Side-chain recognition between a minibinder and NusB

The target is the transcription antitermination protein NusB from Alphaproteobacteria, and the binder is a helical miniprotein of 91 residues. All structures and effects on binding described here are inferred by computation, and none has been measured.

Target sequence: MDIPEEILPVMKPKPEARLAAVQALFQIEQGGMSIERVLGQFAEYRLSETADTELFEKLVRGTTVSTAKLDQTIAPALTAKWKLERIDATLRAILRCGVFEMIDATETPAPVLLEAYVDLAAAFFDDKDVAFINAVLDRLTRDIRPGSLVG

Starting design: SKEEVKEFLEQQAERFKKKAEEFKKAGKIAKAIDKFEHGVGEILFLKHVGSKKIKEKFKKSNEKLLKFIIKNKDKMSPEDREYLKEILKLI

The starting design meets NusB mainly through two helices. On binder helix 1, Val5 and Phe8 cover a patch that includes target Val10, Met11 and Leu19. On binder helix 2, His38 lies against target Phe42 and Tyr45, Glu42 pairs with target Arg46, and Phe45 rests on target Phe26 and Phe124. Each trial makes one or more substitutions in the template, meaning the best binder so far, and is judged against it.

1. The substitution p.Ser51Trp alters a binder loop residue that has no steady contact with NusB. It is predicted to strengthen binding and enters the template. The tryptophan lies against target Phe124, and its broad ring probably buries more of that hydrophobic surface, outweighing contacts lost elsewhere with target Arg46 and Thr90.

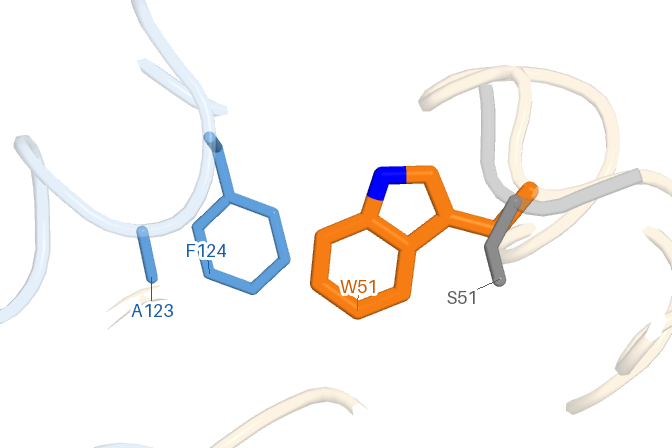
The site of p.Ser51Trp, with the old side chain in gray, the new one in orange, and target Ala123 and Phe124 in blue. The close-ups each come from a single predicted structure, whose polar contacts are dashed; the description keeps to bonds found in a majority of the models.

2. This trial combines p.His38Ile and p.Val49Tyr on helix 2. The histidine touches target Gln41, Phe42 and Tyr45, and the valine touches target Phe124. The pair is predicted to weaken binding greatly and is set aside. The isoleucine keeps the same neighbors, while the tyrosine adds hydrogen bonds to target Asp88 and Thr90, but binder Asp34 loses its hydrogen bonds to target Gln41. Removing the histidine ring or adding the tyrosine's bulk may unseat the helix.

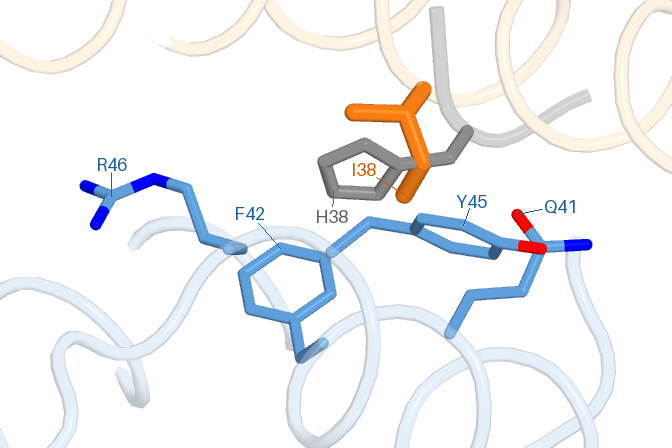
The site of p.His38Ile with target Gln41, Phe42, Tyr45 and Arg46.

3. On helix 1, p.Lys19Ile replaces a lysine that only grazes target Glu44. Predicted binding is essentially unchanged, and the template stands. The isoleucine settles against target Tyr45, but this nonpolar contact seems to bring little net benefit.

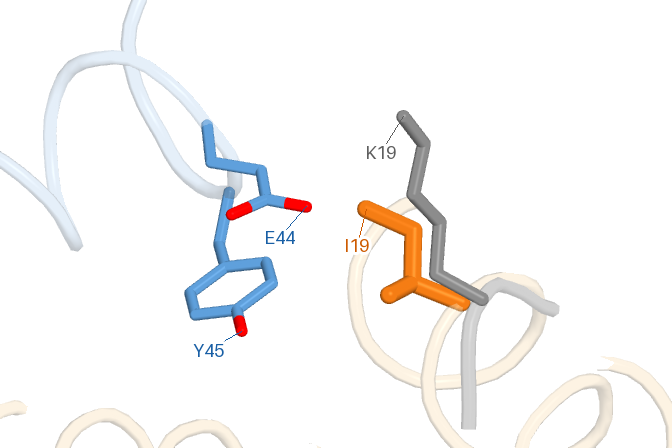
The substitution p.Lys19Ile beside target Glu44 and Tyr45.

4. The substitution p.Lys28Asn falls in a binder loop, at a residue with no lasting target contact. It is predicted to be helpful and is carried forward. The asparagine also stays clear of NusB, although binder Glu7 now touches target Val10. The contacts offer no clear explanation; asparagine often suits turns and may favor this loop's shape.

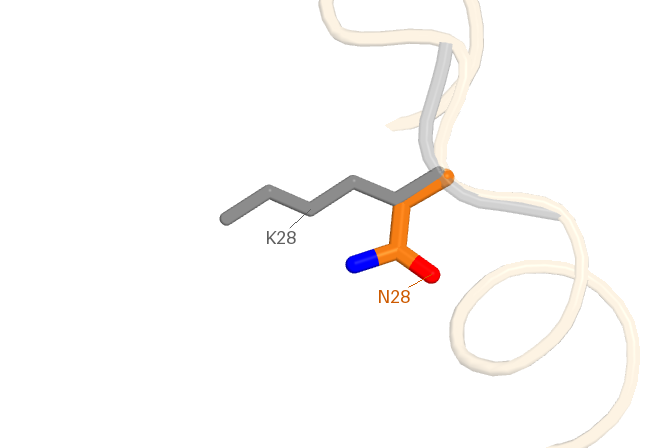
The site of p.Lys28Asn, with no target residue near enough to draw.

5. The substitution p.Lys19Ile recurs on the updated template, where the lysine still brushes target Glu44. It is predicted to be neutral and is not retained. The isoleucine again meets target Tyr45, which supports the inference that extra packing from this position matters little.

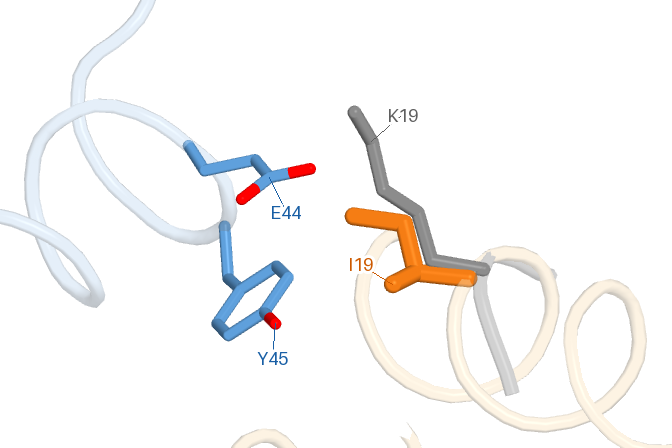
A view of p.Lys19Ile with target Glu44 and Tyr45.

6. Here p.Leu9Asp accompanies p.Phe45Met. The leucine lightly touches target Gln23 and Arg46, while the phenylalanine rests on target Gln23, Phe26 and Phe124. The combination is predicted to be very harmful, so the template is kept. The aspartate forms a salt bridge with target Arg46, and the methionine keeps the ring's partners and adds target Thr90. However, binder Val5 leaves target Phe124, and binder Glu42 loses its hydrogen bond to target Gln23. The cost could come from burying a charge, losing aromatic packing, or both.

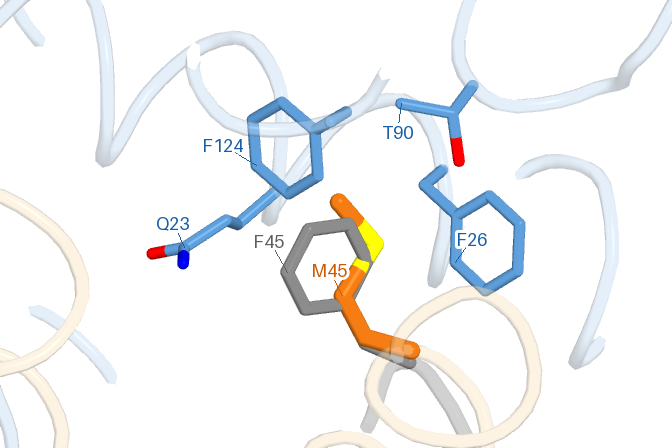
The site of p.Phe45Met among target Gln23, Phe26, Thr90 and Phe124.

7. This trial pairs p.Ser1Gly, at a terminus that skims target Ala123, with p.Lys35Leu, at a lysine lying on target Tyr45. Together they are predicted to strengthen binding, and both join the template. Each position keeps its partner, and binder Arg15 gains hydrogen bonds to the backbone of target Glu44 and Tyr45. Leucine plausibly suits the aromatic ring better than a charged side chain does, but neither substitution is tested alone.

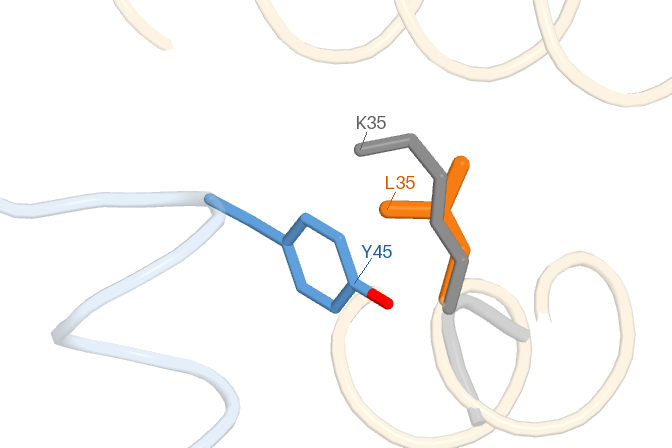
The substitution p.Lys35Leu next to target Tyr45.

8. The substitution p.Val49Leu enlarges a side chain that touches target Phe124. It is predicted to be harmless but no better, and the valine stays. Leucine meets the same ring, suggesting that either aliphatic residue suffices. Binder Glu4 and Glu7 lose contact with target Val10 at no evident net cost.

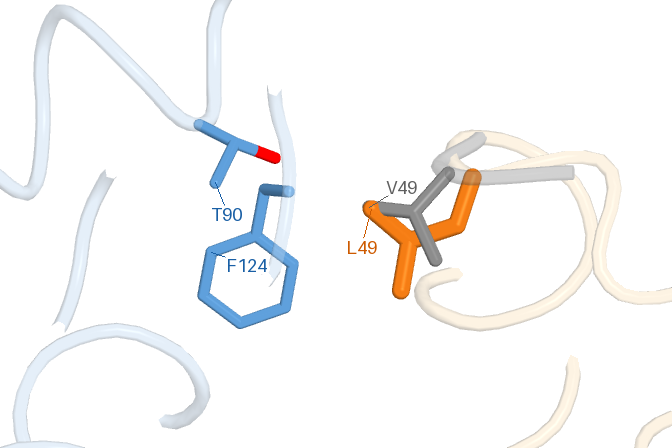
The site of p.Val49Leu with target Thr90 and Phe124.

9. The substitutions p.Phe8Met and p.Glu42Asp come together. The phenylalanine covers target Val10, Met11, Glu16 and Leu19, and the glutamate bonds to target Gln23 and Arg46. The pair is predicted to weaken binding and is dropped. The methionine misses target Val10, while the shorter aspartate keeps the salt bridge but loses target Gln23. Binder Arg15 also gives up some backbone hydrogen bonds. Reduced coverage of the nonpolar patch is a plausible cause, though the two effects cannot be separated.

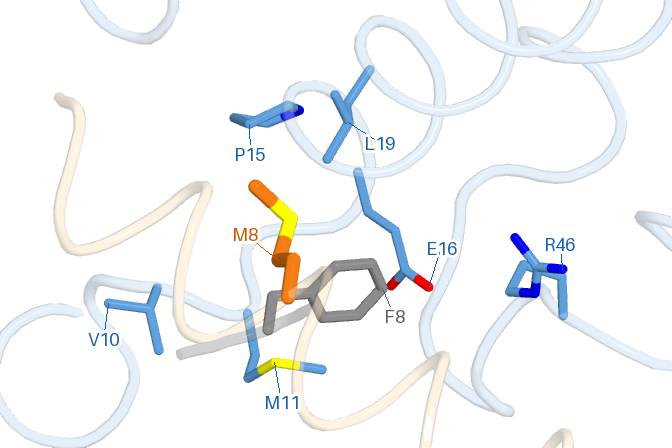
The site of p.Phe8Met with target residues including Val10, Met11, Glu16 and Leu19.

10. On helix 1, p.Lys2Ser is combined with p.Arg15Met. The lysine touches target Ala123, and the arginine hydrogen-bonds to the target backbone from Glu44 to Leu47. Little change in binding is predicted, and neither is kept. The serine still touches target Ala123, but the methionine makes no steady contact. The arginine's bonds may be worth little more than the bonds to water that they replace.

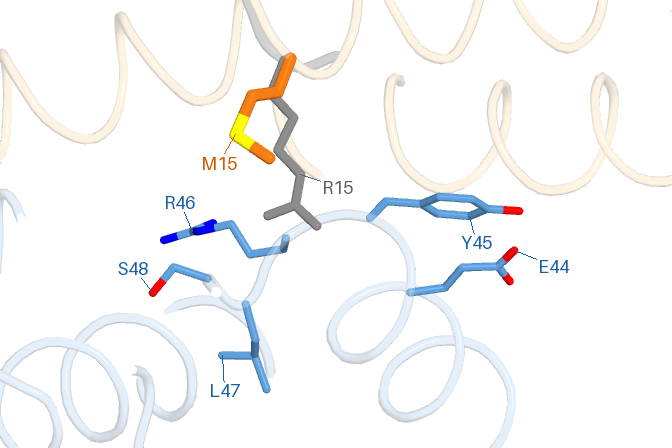
The substitution p.Arg15Met beside target residues Glu44 through Ser48.

11. This trial joins p.Lys19Phe, at a lysine now resting on target Tyr45, with p.Glu42Ser, at the glutamate linking target Gln23 and Arg46. The predicted effect is neutral, leaving the template as it is. The phenylalanine lies on target Tyr45, and both the serine and binder His38 hydrogen-bond to target Arg46. These bonds may substitute for the salt bridge, or the new ring may offset its loss.

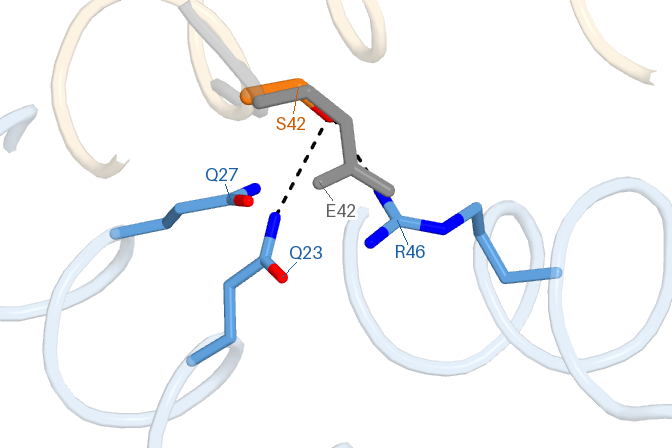
The site of p.Glu42Ser with target Gln23, Gln27 and Arg46.

12. Adjacent residues change in p.Gly41Ala and p.Glu42Leu. The glycine scarcely reaches target Gln27 and Met33, while the glutamate engages target Gln23 and Arg46. This pair is predicted to be harmful and is discarded. The alanine sits more fully against the glycine's neighbors, but the leucine only skims target Gln23 and Gln27. Depriving target Arg46 of a polar partner is a likely cost, although crowding by the added methyl group cannot be excluded.

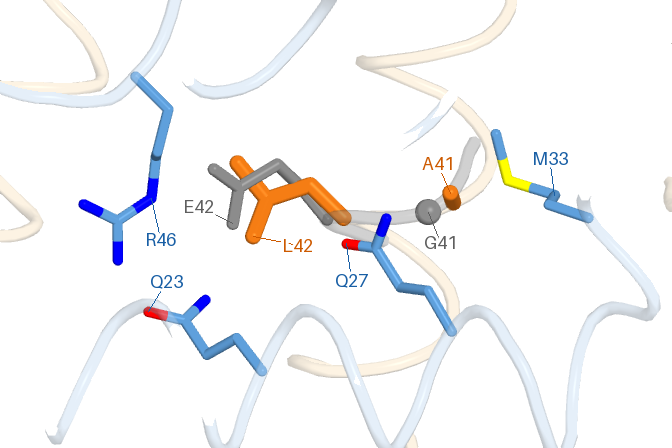
The substitutions p.Gly41Ala and p.Glu42Leu with target Gln23, Gln27, Met33 and Arg46.

13. The substitution p.Glu37Ser shortens a residue that leans on target Met33 and hydrogen-bonds to target Gln41. Binding is predicted to stay about the same, and the glutamate remains. The serine gives up the packing but preserves a bond to target Gln41, which may be enough here.

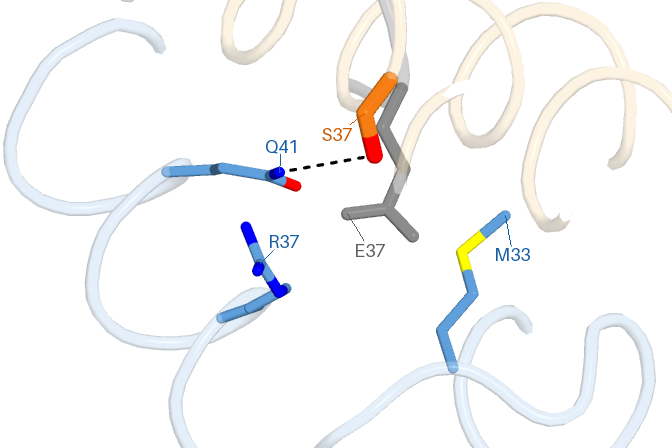
The site of p.Glu37Ser near target Met33, Arg37 and Gln41.

14. In this trial p.Arg15Gln replaces the arginine bonded to the target backbone, and p.Lys31His replaces a lysine paired with target Glu44. They are predicted to be harmless, with no gain, and are not adopted. The glutamine has no steady partner, and the histidine only grazes target Glu44 and Tyr45. Both original polar interactions appear dispensable, perhaps because water competes for them.

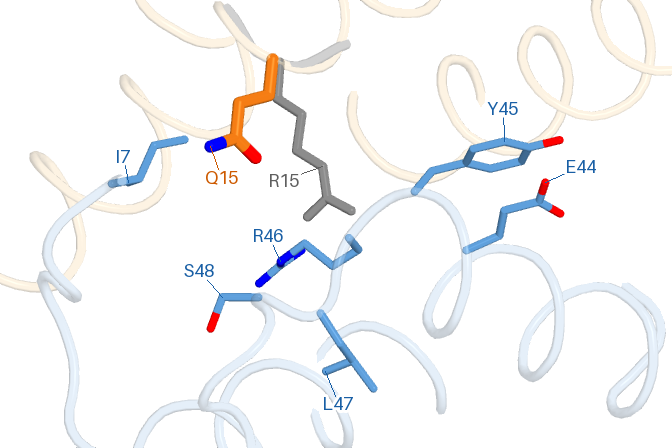
The substitution p.Arg15Gln with target Ile7 and residues Glu44 through Ser48.

15. The substitution p.Leu9Ala trims a side chain in slight contact with target Gln23 and Arg46. It is predicted to make little difference, so the template is unchanged. The alanine has no lasting contact with NusB. Since the leucine's bulk seems unnecessary, the result of trial 6 more likely reflects the introduced charge, the loss of binder Phe45, or both.

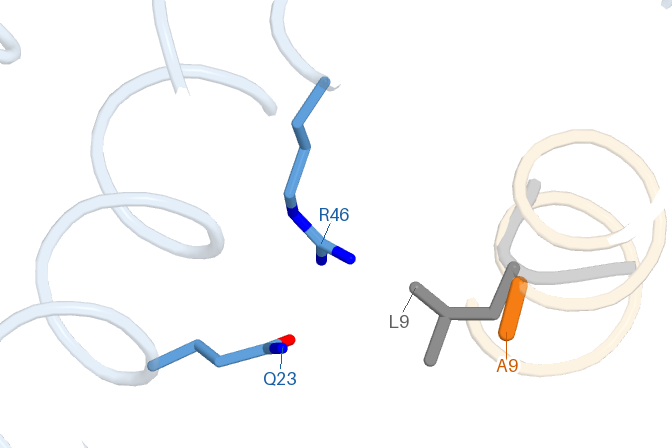
The site of p.Leu9Ala with target Gln23 and Arg46.

16. Here p.Lys2Arg changes the residue on target Ala123, and p.Leu44Tyr changes one lying against target Phe26 and Gln30. The pair is predicted neither to strengthen nor to weaken binding appreciably and is left out. The arginine hydrogen-bonds to the backbone of target Ala123 and Phe125. The tyrosine bonds to the backbone of target Gln30 and reaches target Gly31. The cost of shedding water may cancel these gains.

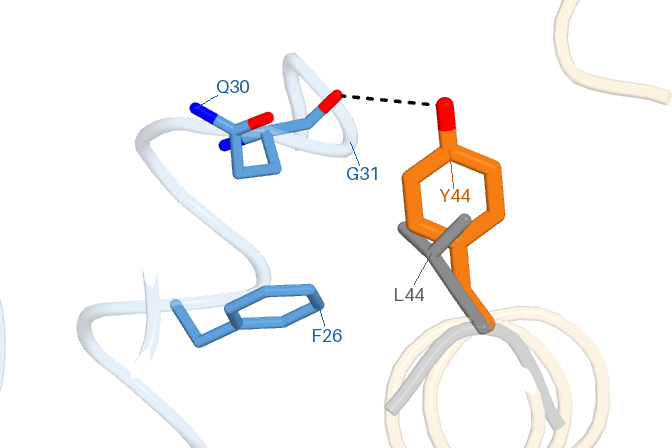
The substitution p.Leu44Tyr beside target Phe26, Gln30 and Gly31.

17. This trial combines p.Met76Leu, at a loop residue without steady target contact, and p.Tyr83Glu, at a helix 4 residue resting on target Arg37. Predicted binding holds level, and neither is carried forward. The leucine stays off the interface, and the glutamate hardly reaches target Arg37 despite their opposite charges. The tyrosine's contact therefore seems minor.

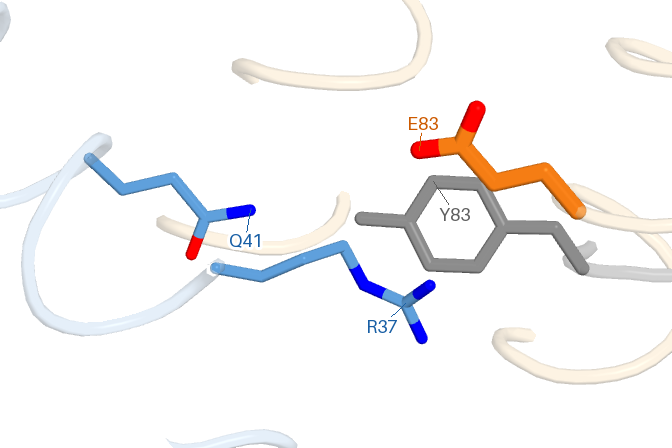
The site of p.Tyr83Glu with target Arg37 and Gln41.

18. The substitution p.Arg15Lys preserves the charge of the residue bonded to the backbone of target Glu44 through Leu47. The change is predicted to be neutral, and the arginine stays. The lysine merely brushes target Tyr45 through Ser48. As with methionine and glutamine, the result suggests that these backbone bonds add little.

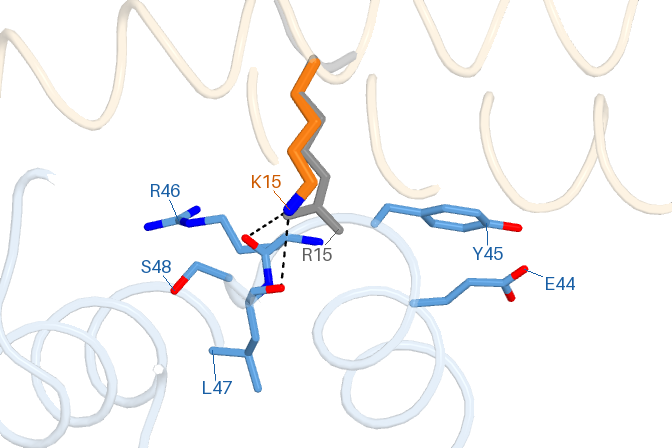
The substitution p.Arg15Lys alongside target residues Glu44 through Ser48.

The best design overall is the template from trial 7, which carries p.Ser1Gly, p.Lys28Asn, p.Lys35Leu and p.Ser51Trp. It is predicted to bind far better than the starting design, and its interface is modelled with confidence.

Final design: GKEEVKEFLEQQAERFKKKAEEFKKAGNIAKAIDLFEHGVGEILFLKHVGWKKIKEKFKKSNEKLLKFIIKNKDKMSPEDREYLKEILKLI

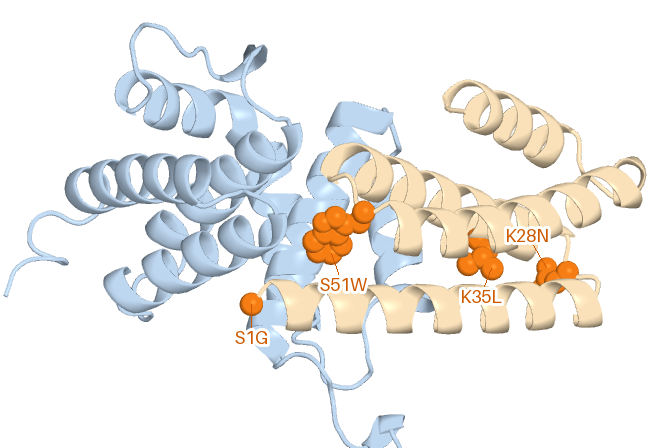
The whole final complex, with the target in pale blue, the binder in pale orange, and side chains that differ from the start as orange spheres.

The predictions favor a binder that covers the aromatic and other nonpolar surfaces of NusB. Around target Phe26 and Phe124, that means binder Phe45, valine or leucine at position 49, and Trp51, the clearest gain from a single new contact. Around target Tyr45, the favored design has binder Leu35 and His38, and over target Val10, Met11 and Leu19 it has binder Phe8. Support for binder Phe8, Leu35, His38 and Phe45 comes only from paired substitutions. Away from the interface, asparagine is favored over lysine at binder position 28.

Between the nonpolar patches, the predictions favor a polar partner for target Arg46 at binder position 42, such as glutamate, with serine tolerated in one pairing. The binder combinations to avoid are Ile38 with Tyr49 and Asp9 with Met45, followed by Met8 with Asp42 and Ala41 with Leu42. Binder positions 2, 15, 19, 31, 37, 44 and 83 accept the alternatives tried, and extra hydrogen bonds or salt bridges do not by themselves signal stronger predicted binding.